How does a binder grip a surface where greasy side chains lie among charged ones? Covering nonpolar groups releases water and generally favors association, but covering a charge is costly unless it finds a partner. This is the problem posed by our target, the excisionase DUF1233 from Betaproteobacteria, and our binder is a nanobody.

Target sequence: MDDIVTLPVKWVRADAYCRLTGEPMEAVLKRAQDGIWAAGKHYKRTGPRTLWINLIEATKWVDQQPHVESSFPRGSKSGSGNTAAA

Starting nanobody: QVQLVESGGGMVQPGGSLRLSCAASGFTGRVDFESWVRRAPGKGPEWVSVINVKRGATSYADSVEGRFTISRDNAKNTLYLQMNSLKPEDTALYYCARLVSSGGEVTLYWGQGTQVTVSS

In silico complex, binder last:
């Protein structure tokens, strides 16, 4: 049982993660690039085109992000954008 | 006490169908994902299918896509796997798993598994 918990069952391919969560691939890649997500914790690469997301750690991270609400329903005036939490 | 109980396994000929069930009880917290995982004889565990419980979005391993369907009955707190066009390589012990958020923690729970055997 313990080997099941530590093996790839928690790791999903990044495209599957995006399908499951609705997150765009660009956002996932930028978190990795900017160090917001840590290699070996939130994601890992096993080849040049093979990116895996730790579903447990990614879910924890999202759950910890503050809710940000837009107060500009009309698009003609840009306020300061959302402050990114990360 | 939390519990996941798989059922519906058995012996079937190639080309046959089975439906697996996973009944969940005793859980508190938010269920984020549920999944099916299998372990074939002499092999490590293989991810089969996942469902995002809130969104309903699903994903499948390449080896089963088009043949297997994951679904949930929220009222019965039960996860299903419909397996069609079964092949001998689908022979495995099938586990359900549940990923639950509670109190800032995300925890993965497992059942004991149900055996599926595809053979002439």

Residues are numbered sequentially along each chain, not by an antibody scheme. All structures and binding effects are computed rather than measured, and they may be mistaken.

At the start, the nanobody's framework lies against the target's N-terminal stretch, including I4, V5, V9 and V12. Among the binding loops, CDR2 meets target R19, L20 and T21, while CDR1 and CDR3 meet the helix carrying L55, I56, T59, K60 and D63. Each variant is made from the best design so far, which we call the baseline.

For the F33L+L99I variant, we'd expect binding to be far weaker than the starting design's. Originally, F33 in CDR1 rests on target L55, and L99 in CDR3 touches L55 and I56. The variant cannot be placed reliably on the target. Both replacements are hydrophobic, which suggests a problem of shape, but we cannot say which is responsible.

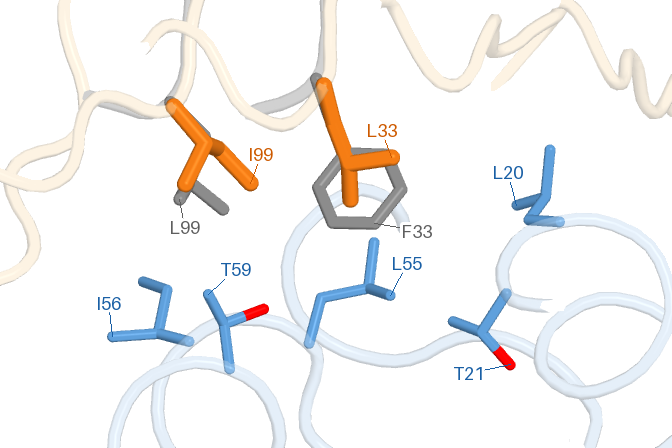
F33L+L99I near target L20, L55 and I56, with old side chains in gray, new ones in orange and target residues in blue. In every panel, a dashed line is a polar contact in that particular model; a bond that most other predictions lack is treated as absent in the text.

The L99Y variant is predicted to keep its affinity. Tyrosine covers target L55 and I56 as leucine does, although binder D32 loses touch with target T59. There seems to be room for a ring here but no reward for it, so the baseline stands.

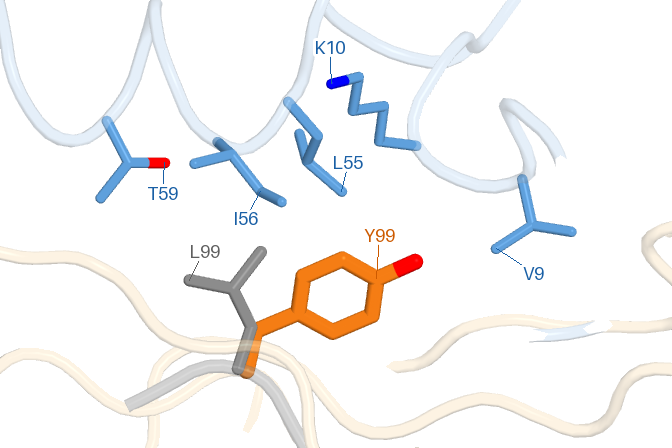
L99Y beside target L55, I56 and T59.

Variant F33H has a lower predicted affinity for the target than the baseline. The phenyl ring against target L55 becomes a smaller, more polar imidazole, and no dependable bound structure emerges. A leucine side chain offers histidine's nitrogens no hydrogen bonds, so aromaticity alone is probably insufficient.

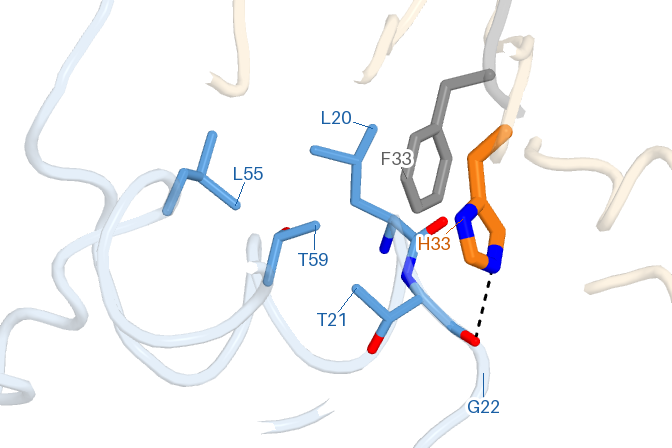
F33H near target L20, T21 and L55.

For S59W, we'd expect stronger binding than the baseline's. Serine in this CDR2 position hydrogen-bonds to target R19 and touches L20. Tryptophan gives up that bond but spreads across A16, R19 and L20, while framework P45 and W47 gain contact with target V9 and K10, respectively. Burying a broad patch of helix plausibly outweighs a hydrogen bond that water could also supply. S59W joins the baseline.

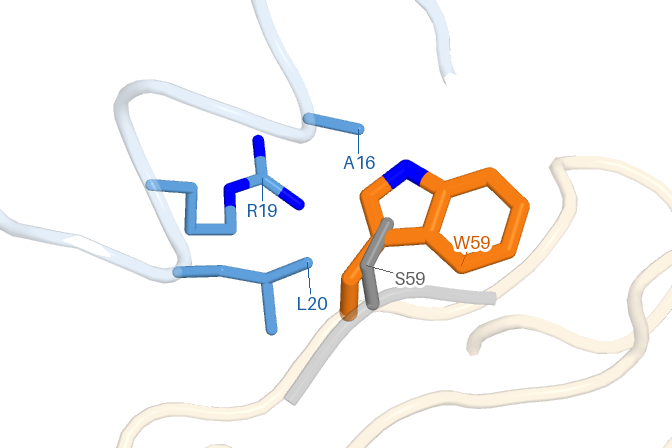
S59W with target A16, R19 and L20.

The F33M variant holds its affinity in the model. Methionine leans on target L20 where phenylalanine meets L55, and binder L99 slips off target I56. A long, flexible, nonpolar chain can apparently stand in for the ring. With nothing gained, F33 stays.

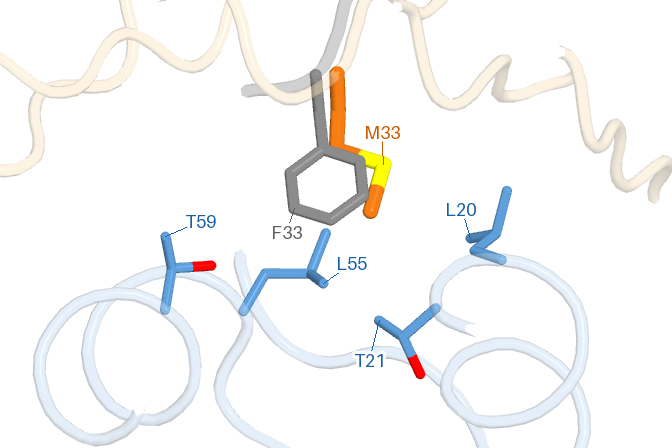
F33M with target L20 and L55.

Variant F33V has a far lower computed affinity than the baseline. No trustworthy complex is available to inspect. Valine is nonpolar like methionine, but it is short and branches next to the backbone, so it may reach neither target L55, phenylalanine's partner, nor L20.

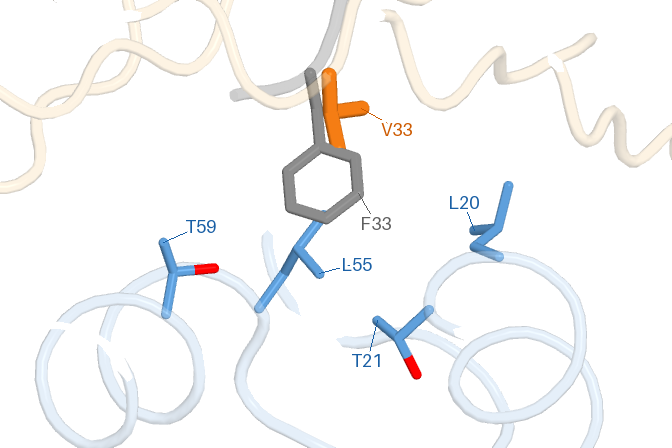
F33V near target L20, L55 and T59.

For I51T, we'd expect binding on par with the baseline's. Either side chain at this CDR2 position only grazes target L20, which may be why added polarity matters so little. The baseline retains isoleucine.

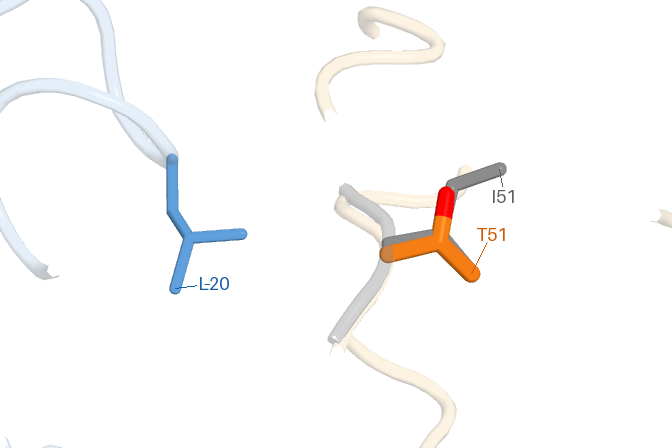
I51T and target L20.

The N52Y variant is also predicted to keep its affinity. In CDR2, asparagine hydrogen-bonds to the backbone of target L20, whereas tyrosine lies against L20 and T21. Binder F33 also reaches L20, and framework R39 forms a salt bridge with target D2. The new contacts may simply offset the lost bond, and the mutation is not carried forward.

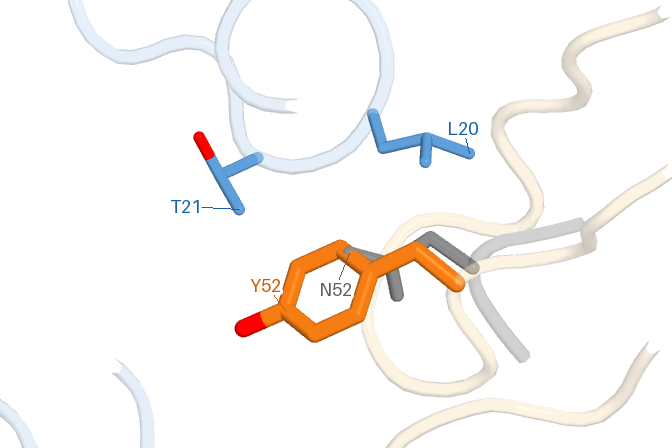
N52Y beside target L20 and T21.

With V106D, predicted affinity falls far below the baseline's. This CDR3 valine nestles among target I56, T59 and K60, and the aspartate variant has no convincing bound arrangement. Although a lysine is nearby, stripping water from a carboxylate in a snug, partly nonpolar spot probably costs more than charge pairing could repay.

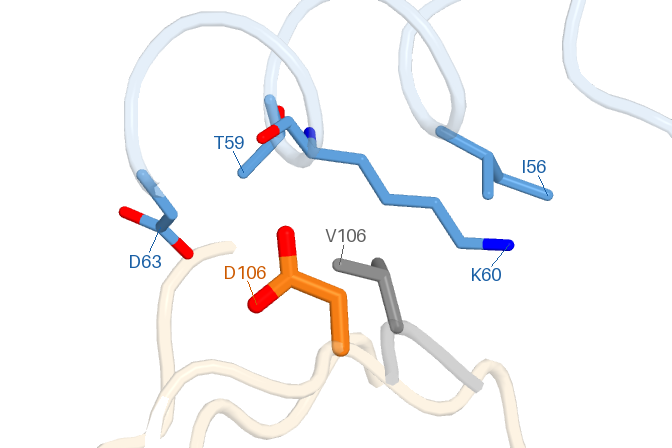
V106D among target I56, T59, K60 and D63.

For F33E, we'd expect much weaker binding than the baseline's. Again the complex is too uncertain for us to read new contacts. The likely difficulty is similar: a negative charge replaces a ring that sits against the hydrocarbon side chain of target L55.

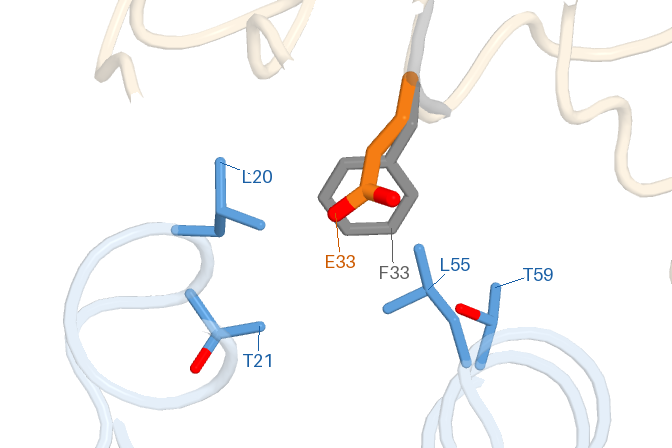
F33E, laid onto the baseline's pose, near target L20 and L55.

The T58W variant is predicted to lose affinity. Threonine and tryptophan alike barely brush target R19 and L20, so the contacts do not explain the loss. Notice that the side chain favored at binder position 59 is disfavored just next door.

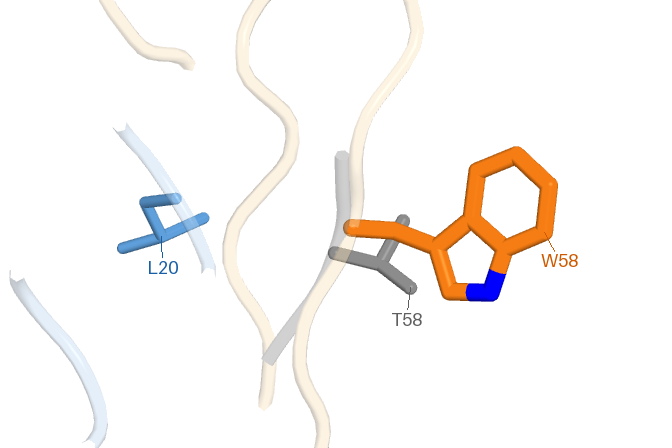
T58W and target L20.

Variant V106I has a lower modelled affinity than the baseline. Isoleucine touches target I56, T59 and K60 just as valine does, so no missing partner accounts for the result. One possibility is that the space fits valine closely and an extra carbon crowds it.

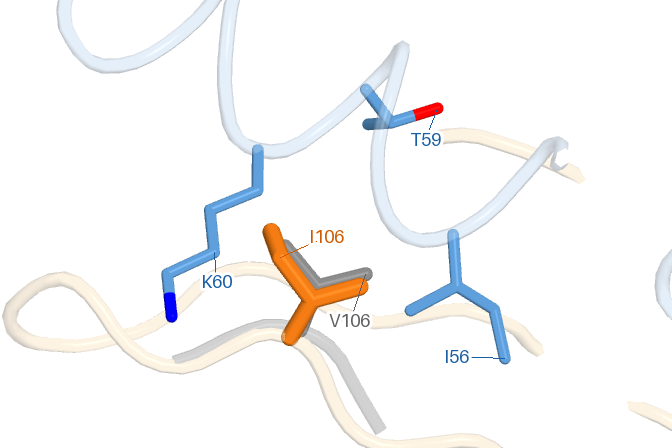
V106I with target I56, T59 and K60.

For N52I, we'd expect binding far weaker than the baseline's. Isoleucine's side chain cannot make asparagine's hydrogen bond to the target L20 backbone, and the variant finds no reliable placement. Yet tyrosine gives up the same bond without penalty. Perhaps its flat ring supplies compensating packing that branched isoleucine cannot.

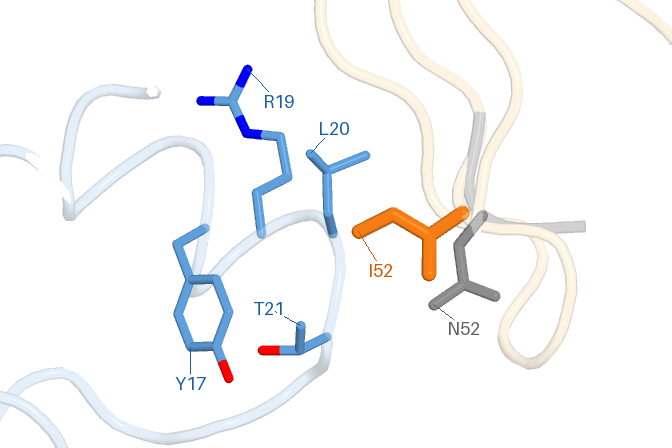
N52I, superimposed on the baseline's pose, near target R19, L20 and T21.

The V50L variant gains affinity in the prediction. Both residues at this CDR2 position touch target L20, and with leucine present, binder F33 touches it as well. The longer chain plausibly fills out the nonpolar cluster around L20. Compare V106I: the value of an added carbon depends on where it goes. V50L is carried forward with S59W.

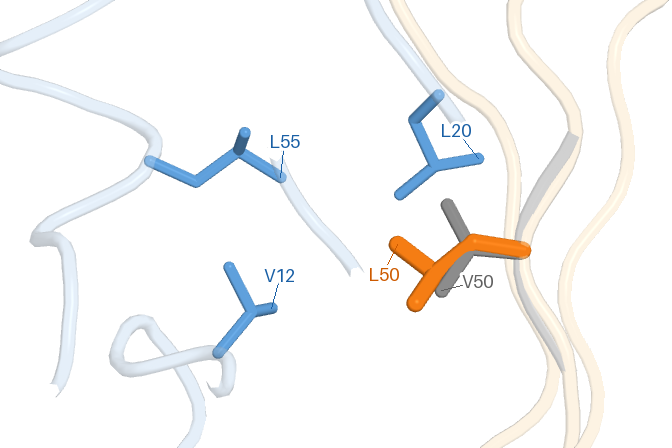
V50L with target V12, L20 and L55.

Variant D32Y+F33Y has a higher predicted affinity than the baseline. In CDR1, Y32 keeps aspartate's contact with target T59 and adds packing and a hydrogen bond to D63, while Y33 preserves the ring's contacts with L20 and L55. Target D63 loses its salt bridge to binder R30 but gains a hydrogen bond from S101 and contact with V106, which leaves I56. Binder L50 takes over from L99 against target L55. Removing a negative charge near D63 may help, as may the new hydroxyl at 33, but this variant cannot separate the effects. Both mutations enter the baseline.

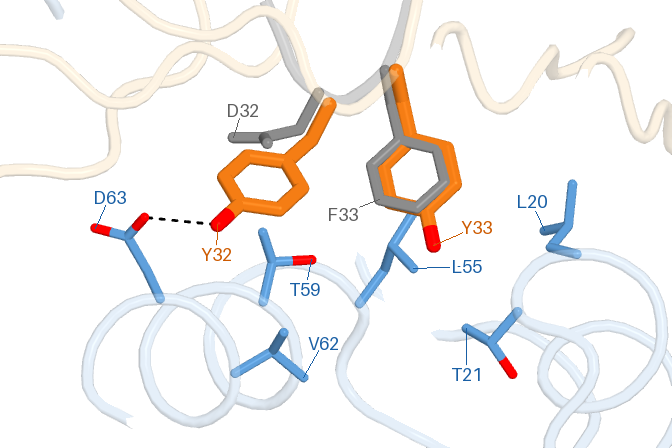
D32Y+F33Y with target L20, L55, T59 and D63.

For Y32N, we'd expect binding about equal to the baseline's. Asparagine still touches target T59 but lets go of D63, which regains its salt bridge with binder R30. Among other shifts, V106 moves from target D63 back to I56. The ring at 32 thus looks dispensable. Since asparagine is also neutral, the preceding gain could still reflect either charge removal or F33Y. Y32 remains.

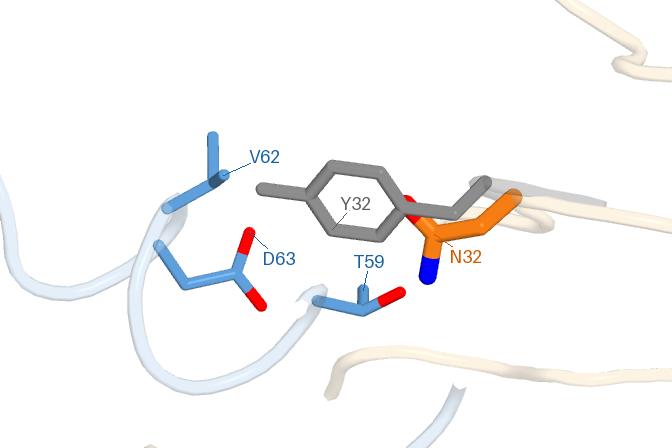
Y32N near target T59, V62 and D63.

The L108F variant is expected to gain affinity. Leucine at this CDR3 position only skims target L7 and I56, whereas phenylalanine settles against I56. Framework V37 and Y95 pick up target L7 and V5, respectively, and L99 replaces L50 against target L55. The larger ring may close a gap between the target's helix and its N-terminal stretch. L108F joins the baseline.

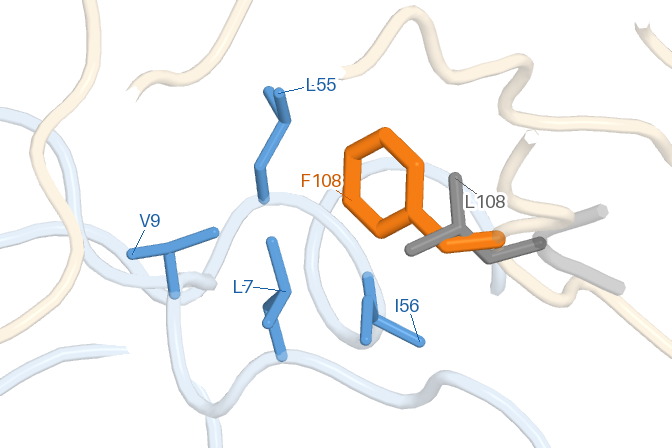
L108F among target L7, V9, L55 and I56.

Variant W59S has a lower computed affinity than the baseline. Serine keeps only the contact with target L20, losing tryptophan's coverage of A16 and R19 without recovering its earlier hydrogen bond. Binder Y95 also parts from target V5. This reversal suggests that the broad ring still matters after the other changes, and W59 stays.

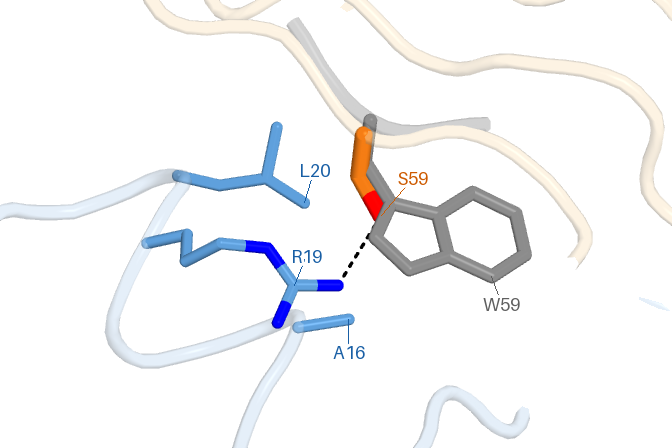
W59S beside target A16, R19 and L20.

The best design overall is D32Y+F33Y+V50L+S59W+L108F. It is predicted to bind far better than the start, and its interface is modelled with confidence.

Final sequence: QVQLVESGGGMVQPGGSLRLSCAASGFTGRVYYESWVRRAPGKGPEWVSLINVKRGATWYADSVEGRFTISRDNAKNTLYLQMNSLKPEDTALYYCARLVSSGGEVTFYWGQGTQVTVSS

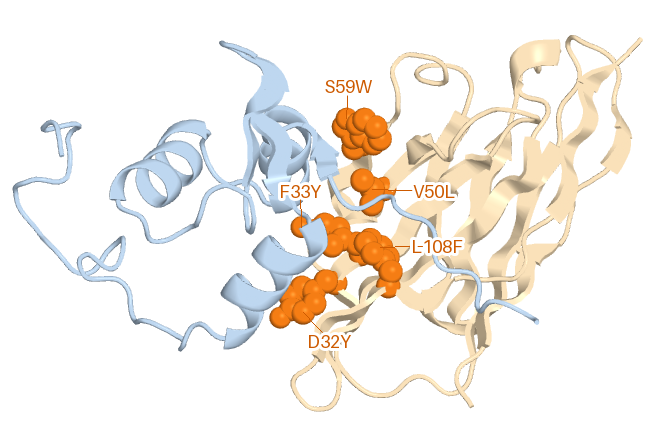
The final complex, with the target in pale blue, the binder in pale orange and side chains that differ from the start as orange spheres.

What, then, does this target want? The predictions favor well-fitted nonpolar coverage of target L20, L55 and I56. On the binder, that means leucine at 50, tryptophan at 59 and phenylalanine at 108, with leucine or tyrosine at 99. Position 33 appears to need a long or broad, largely nonpolar side chain: phenylalanine, methionine or, alongside a neutral residue at 32, tyrosine. Framework V37, P45, W47, Y95 and W110 cover the target's N-terminal stretch, although no variant tests them.

Polar contacts look more negotiable. Binder position 52 accepts asparagine for its hydrogen bond or tyrosine for its packing, and target D63 can pair with either Y32 or R30. The predictions disfavor acidic residues at binder positions 33 and 106, valine or histidine at 33, isoleucine at 52, and tryptophan at 58. At 106 they favor compact valine, with even isoleucine a step backward.